The target is an acyl carrier protein from Streptosporangiales.

Target sequence: MAHTEQDILAGLGEIIDEIAGVPAAEVTAEKSFVDDLDIDSLSMVEIAVAAQDKFGVEIPDDQLKDLKTVQDVINFIQK

Starting nanobody, numbered sequentially like the target: QVQLVESGGGLVQPGRSLRLSCAASGYTISGRAMAWYRQAPGKQRELVASILSGGYGAYADSVKGRFTISRDNGKNTVYLQMNSLKPEDTAVYYCNVLGRDYWGQGTQVTVSS

In silico complex, binder last:
């Protein structure tokens, strides 16, 4: 299943809003989950699981900590 | 038919430990993230800990450093080691397949002097 960057960003915005309460409009590609969006580790796990289910990808446990920005997740999903 | 069965709860004094188990049947937990939730009387259910398919665990701030989630995919079981228990940890603890509507019956944990 092919996903455009815009589709992925919109989907991540919905996921992050639902799980962490961050308005989808604030979820832009350059934002850092921790530094800009104030997303904690428990919420990051929930977001990762929701993204895997929505976009049909698998994010290995050891790579989760390397996904620091919304763009990092977008790039991972498009690979 | 999916079934999650929690066990290991009980009445303990503050500062003691309990280990909860969640045995799954009718559903293979390998490849899925699992979670423990708890619900205290008069409160909403809250996520306490989660564990990814590869074993990476994450915790609510209120339990970080005291609770450890783990999994044994060969036994189709998830665990919650609860150390340094406090009265505010008193709740029914539920095992869940994270993001799915599969819940166990819960196990009661009561921390009281």

All structures and effects on binding here are a model's predictions, not measurements.

What does Ser53Pro in the binder's CDR2 do? The model finds this variant more likely to bind, so it becomes the reference, the best design so far. Both serine and proline only graze the target's Asp61, so contacts do not explain the gain. Proline may stiffen the loop in a useful shape.

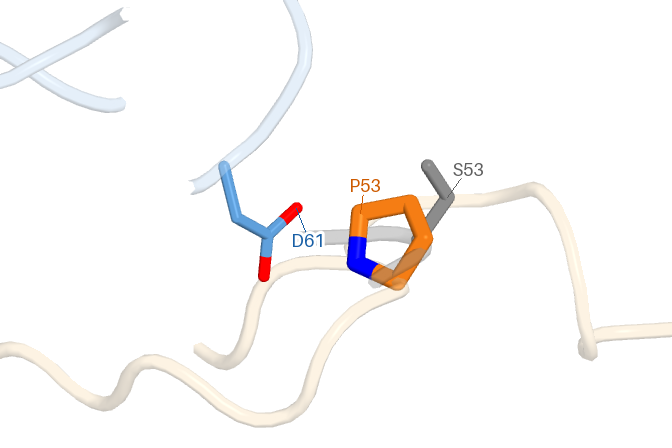
Ser53Pro near the target's Asp61, with the old side chain gray, the new one orange and target residues blue. Here and below, any dashes link polar atoms that lie close in one sampled model; the text follows the consensus of the predictions, so the two can differ.

How do Gly54Asn and Gly55Arg fare together in CDR2? The variant is far less likely to bind, by the model. Both glycines hydrogen-bond through their backbones to the target's Asp61, whereas the variant has no reliable placement. The turn may need glycine's conformational freedom, though neither mutation can be blamed alone.

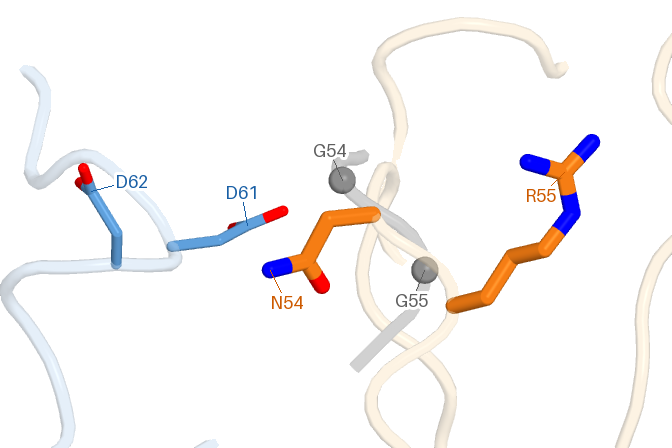
Gly54Asn and Gly55Arg with the target's Asp61 and Asp62.

What follows from Ala33Phe in CDR1? Binding becomes much less likely in the model. Alanine lightly touches the target's Val49, and with phenylalanine no convincing complex emerges. There is probably too little room for a ring.

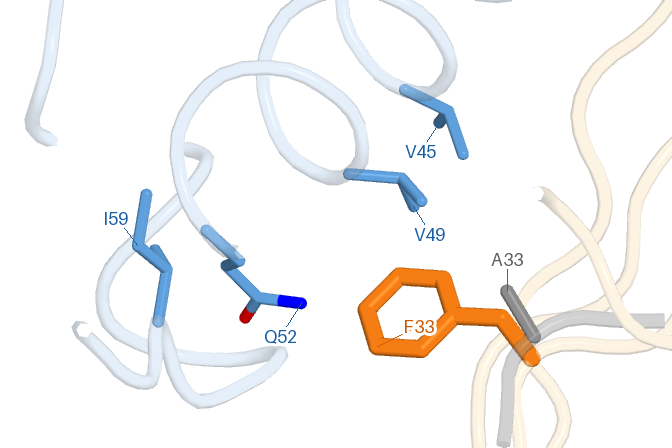
Ala33Phe with the target's Val45, Val49, Gln52 and Ile59.

What about Ser50Asn in CDR2 with Gly99Leu in CDR3? The model rates the pair more likely to bind, and both mutations enter the reference. The binder's Ser50 only brushed the target's Leu42 and Val45, while asparagine hydrogen-bonds to the Leu42 backbone and packs against Val45. Leu99 replaces glycine's faint contacts with packing on the target's Val49 and Ala50. Both longer side chains plausibly fill gaps along the helix, but their contributions cannot be separated here.

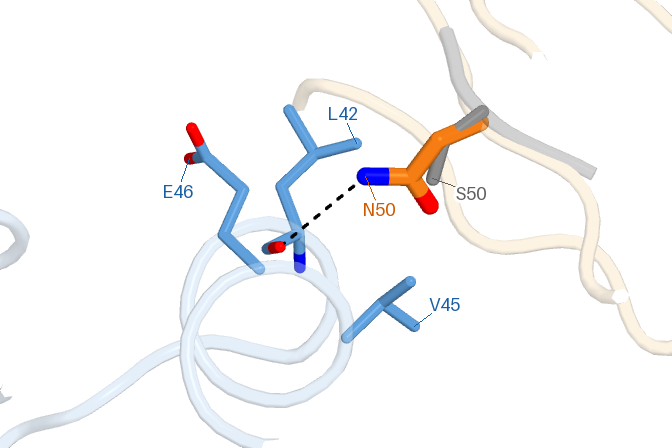
Ser50Asn with the target's Leu42, Val45 and Glu46.

How does Leu99Phe in CDR3 compare? It is about as likely to bind, by the model, and leucine stays. The ring keeps the packing on the target's Val49 and Ala50 and also reaches Glu46. A larger hydrophobic group evidently fits without adding any benefit.

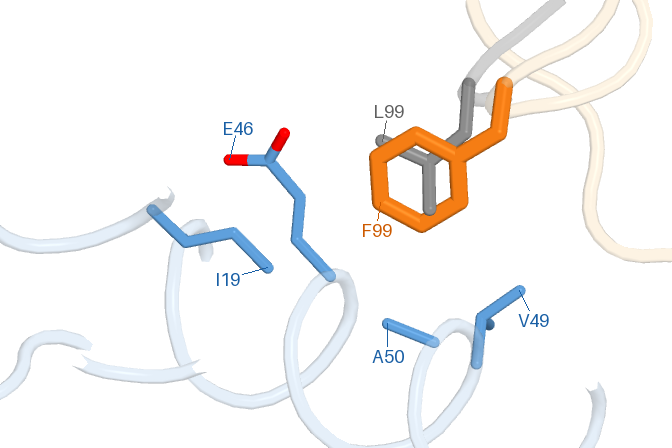
Leu99Phe with the target's Ile19, Glu46, Val49 and Ala50.

And Leu99Tyr at the same position? This variant is predicted to be far less likely to bind. Tyrosine packs on the target's Val49 and Ala50 just as leucine does, so the contacts leave the drop unexplained. Since phenylalanine is tolerated, the hydroxyl at the ring's tip may be poorly accommodated.

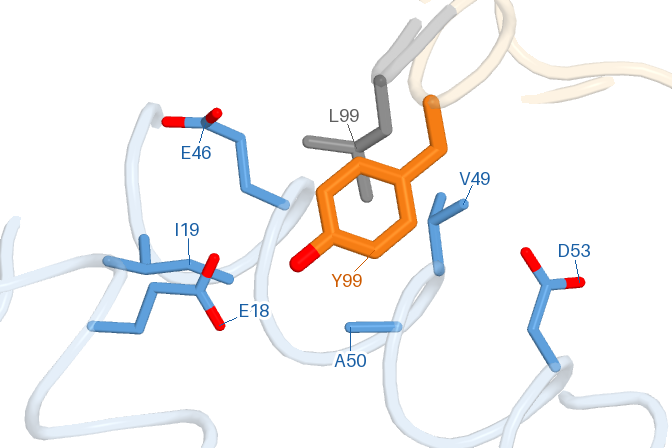
Leu99Tyr with the target's Glu18, Ile19, Glu46, Val49, Ala50 and Asp53.

What happens with Ala58Leu in CDR2? The modelled likelihood of binding falls sharply. Alanine sits against the target's Ser41 and Leu42, while leucine meets Ser41 and Val45. The binder's Tyr56 loses its packing on the target's Val45 and Asp61, along with its backbone hydrogen bond to Asp61. The added bulk seems to displace CDR2, and new CDR3 contacts do not compensate.

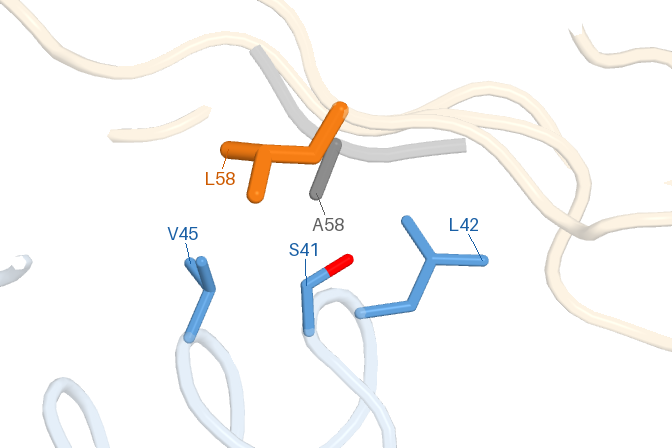
Ala58Leu with the target's Ser41, Leu42 and Val45.

How does the CDR2 turn respond to Gly54Phe? By the model, the variant is less likely to bind. Phenylalanine keeps the backbone hydrogen bond to the target's Asp61 and adds packing against it, so lost contacts are not the explanation. A side chain may strain a turn that suits glycine.

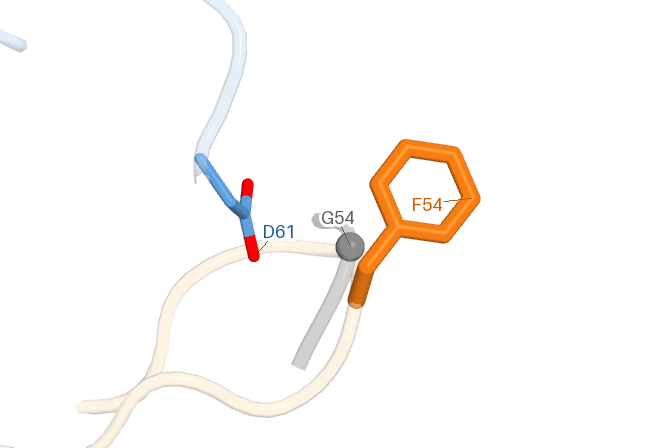
Gly54Phe with the target's Asp61.

What comes of combining Ala58Ser in CDR2 with Leu98Phe in CDR3? The model judges binding far less likely. In the reference, Ala58 rests on the target's Ser41 and Leu42, and Leu98 on its Glu46 and Val49. The variant cannot be placed with confidence. Added polarity at one site or bulk at the other could be responsible.

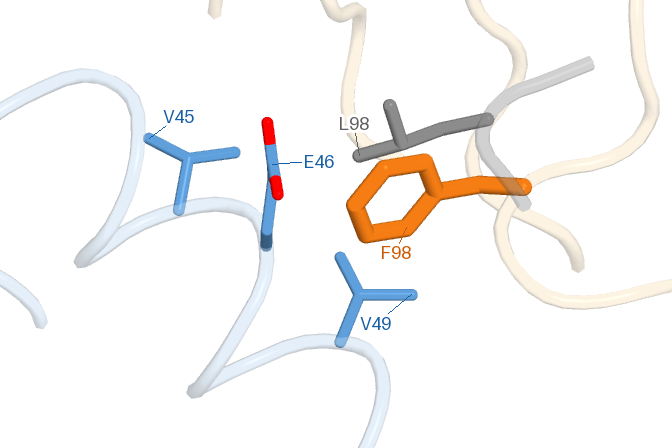
Leu98Phe with the target's Val45, Glu46 and Val49.

Where does Ala33Leu in CDR1 with Leu99Val in CDR3 lead? This pair is much less likely to bind in the prediction. Ala33 and Leu99 both border the target's Val49, and changing them leaves no dependable complex to inspect. Leucine may crowd the first site, as phenylalanine seemed to, or valine may reach too little at the second.

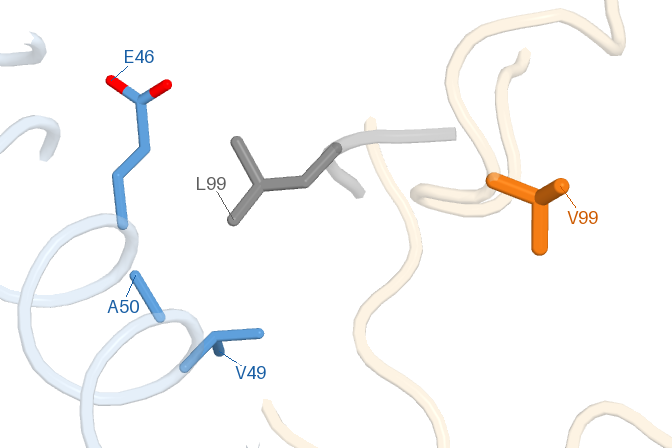
Leu99Val, laid onto the earlier design's pose, with the target's Glu46, Val49 and Ala50.

What does Leu99Ser do in CDR3? It makes binding less likely, according to the model. Where leucine packs on the target's Val49 and Ala50, serine merely skims Val49, and the binder's Tyr56 also loses touch with the target's Leu64. Serine is probably too short to cover this nonpolar patch.

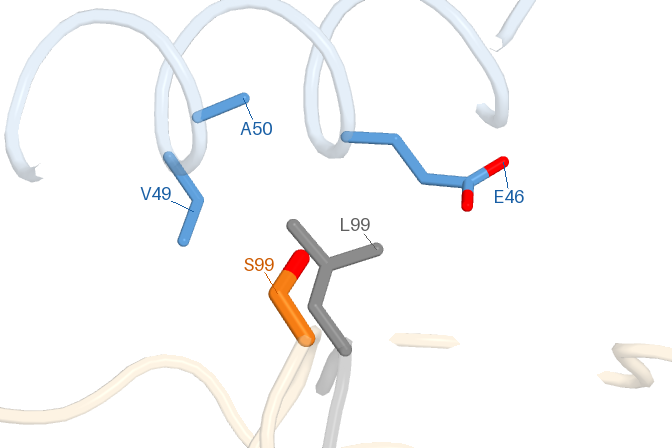
Leu99Ser with the target's Glu46, Val49 and Ala50.

How does Leu52Gly in CDR2 turn out? The predicted chance of binding is far lower. Leucine lies against the target's Val45 and Asp61, and without that side chain the model finds no trustworthy arrangement. This suggests that the binder's position 52 is an anchor that needs bulk.

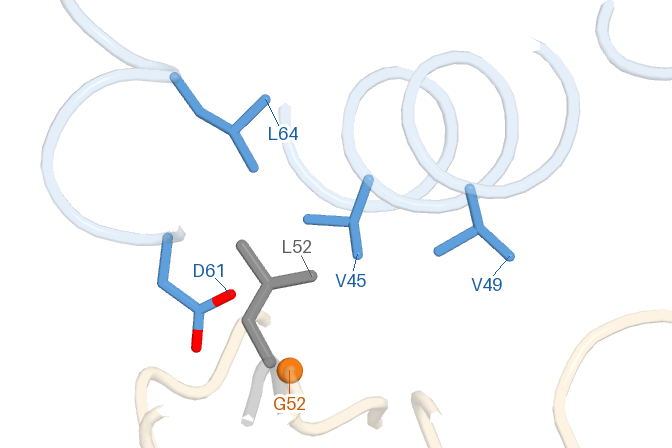
Leu52Gly with the target's Val45, Val49, Asp61 and Leu64.

What is the effect of Ala33Val in CDR1 with Asn50Leu in CDR2? Together they leave the design far less likely to bind, by the model. Val33 packs more closely than alanine on the target's Val49. Leu50 packs on the target's Leu42 and Val45, but its side chain cannot supply asparagine's hydrogen bond. The salt bridge from the binder's Arg32 to the target's Asp53 disappears, as does the backbone hydrogen bond from the binder's Tyr56 to the target's Asp61. Either mutation could be disturbing the wider fit.

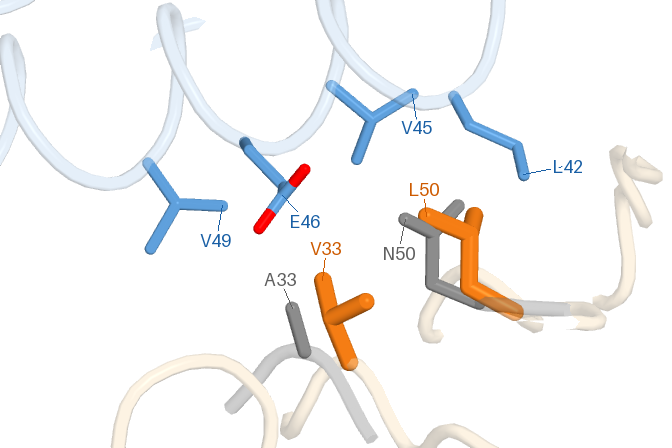
Asn50Leu and Ala33Val with the target's Leu42, Val45, Glu46 and Val49.

What happens with Leu52Tyr in CDR2? The variant is more likely to bind in the model and becomes the reference. Tyrosine retains leucine's packing on the target's Val45 and Asp61 and extends it to Ala48, Ile59 and Leu64. It also hydrogen-bonds to the target's Gln52 and the backbone of its Ile59. A ring with a polar tip appears to suit this hydrophobic site and its polar partners, even though the binder's Tyr56 and Leu98 each give up some packing.

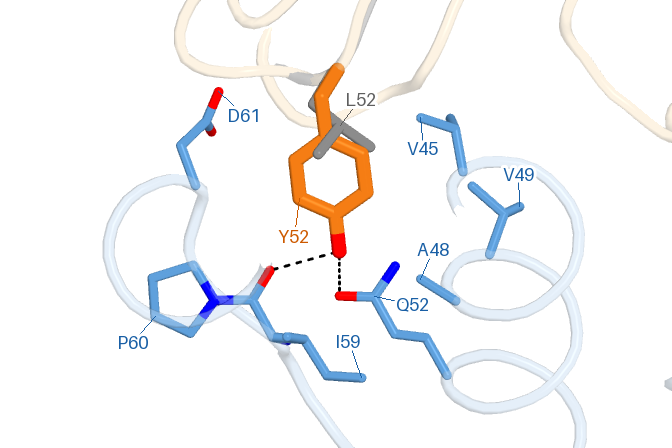
Leu52Tyr with the target's Val45, Ala48, Val49, Gln52, Ile59, Pro60 and Asp61.

How does Ala33Val in CDR1 fare alongside Tyr59Leu in CDR2? The model makes this variant much less likely to bind. Val33 again presses on the target's Val49, while Leu59 keeps only a light touch on the target's Leu42, where tyrosine also brushed Ser41. The binder's Tyr52 shifts toward the target's Pro60, losing its packing on Ala48 and Ile59 and its hydrogen bond to Gln52. Crowding at position 33 would fit the earlier results, although valine is never tested alone.

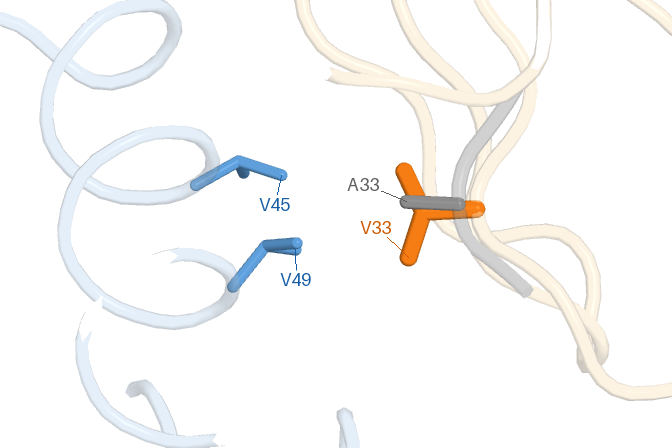
Ala33Val with the target's Val45 and Val49.

What about Leu99Gln in CDR3? The predicted likelihood of binding is essentially unchanged, and the reference keeps leucine. By now Leu99 packs on the target's Glu46, Val49 and Ala50. Glutamine holds on to Val49 and hydrogen-bonds to Glu46, apparently trading some packing for a polar contact. Unlike serine, it has the length to do both.

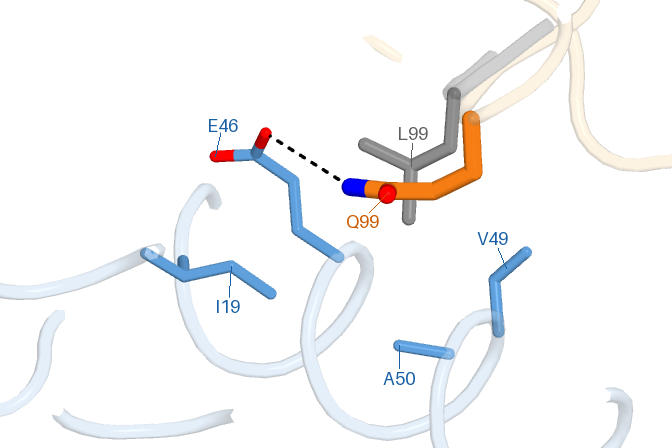
Leu99Gln with the target's Ile19, Glu46, Val49 and Ala50.

What does Ala58Gln bring to CDR2? The variant is less likely to bind, by the model. Glutamine keeps alanine's contacts with the target's Ser41 and Leu42, adding a hydrogen bond to Ser41 and packing on Val45. However, the binder's Tyr52 loses the target's Ala48, and its Tyr56 loses the target's Val45. As with leucine, a longer side chain seems to gain contacts at its neighbors' expense.

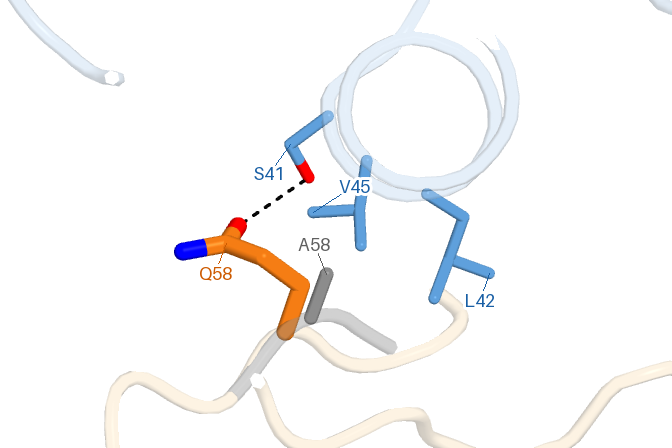
Ala58Gln with the target's Ser41, Leu42 and Val45.

How does Tyr56Phe in CDR2 compare? The model sees binding as about equally likely, so tyrosine stays. Either ring packs on the target's Val45 and Leu64, and the backbone hydrogen bond to its Asp61 survives. The hydroxyl appears dispensable.

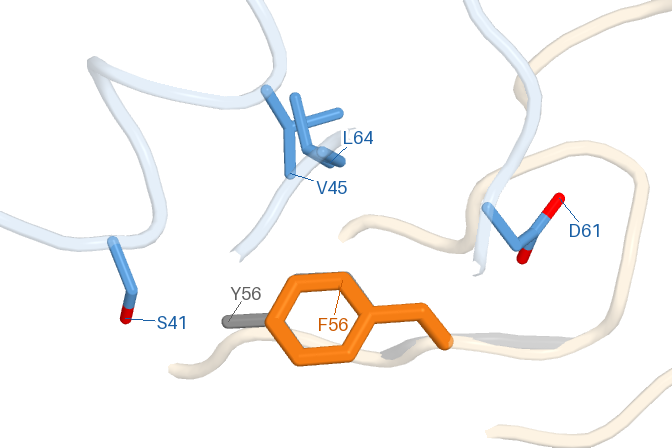
Tyr56Phe with the target's Ser41, Val45, Asp61 and Leu64.

The best design overall carries Ser50Asn, Leu52Tyr, Ser53Pro and Gly99Leu. By the model it is far more likely to bind than the starting nanobody, although its predicted interface is only moderately confident.

Final sequence: QVQLVESGGGLVQPGRSLRLSCAASGYTISGRAMAWYRQAPGKQRELVANIYPGGYGAYADSVKGRFTISRDNGKNTVYLQMNSLKPEDTAVYYCNVLLRDYWGQGTQVTVSS

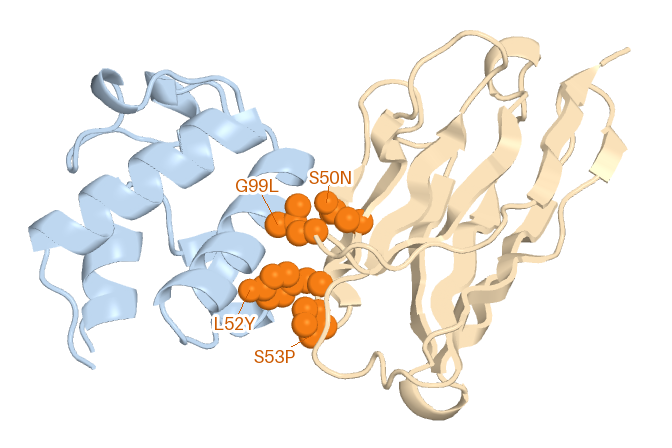
The whole final complex, with the target pale blue, the binder pale orange and the side chains that differ from the start as orange spheres.

The predictions favor a binder that covers the target's helical face around Leu42, Val45, Glu46 and Val49 while hydrogen-bonding to Asp61. CDR2 carries most of the interface. It does best with tyrosine at 52 for both packing and hydrogen bonds, proline at 53, and an aromatic ring at 56. Glycines at 54 and 55 present their backbones to the target's Asp61, and the binder's Asn50 bonds to the backbone of the target's Leu42.

Along the helix, the binder's framework Leu47 and CDR3 Leu98 provide packing. Position 99 needs enough reach to lie against the target's Val49, with leucine, phenylalanine and glutamine faring alike and serine and tyrosine faring worse. The predictions argue against enlarging the binder's Ala33 or Ala58, replacing its Gly54, or stripping the side chain from position 52. Extra contacts at those small residues come with a lower predicted chance of binding, often as neighboring residues lose theirs.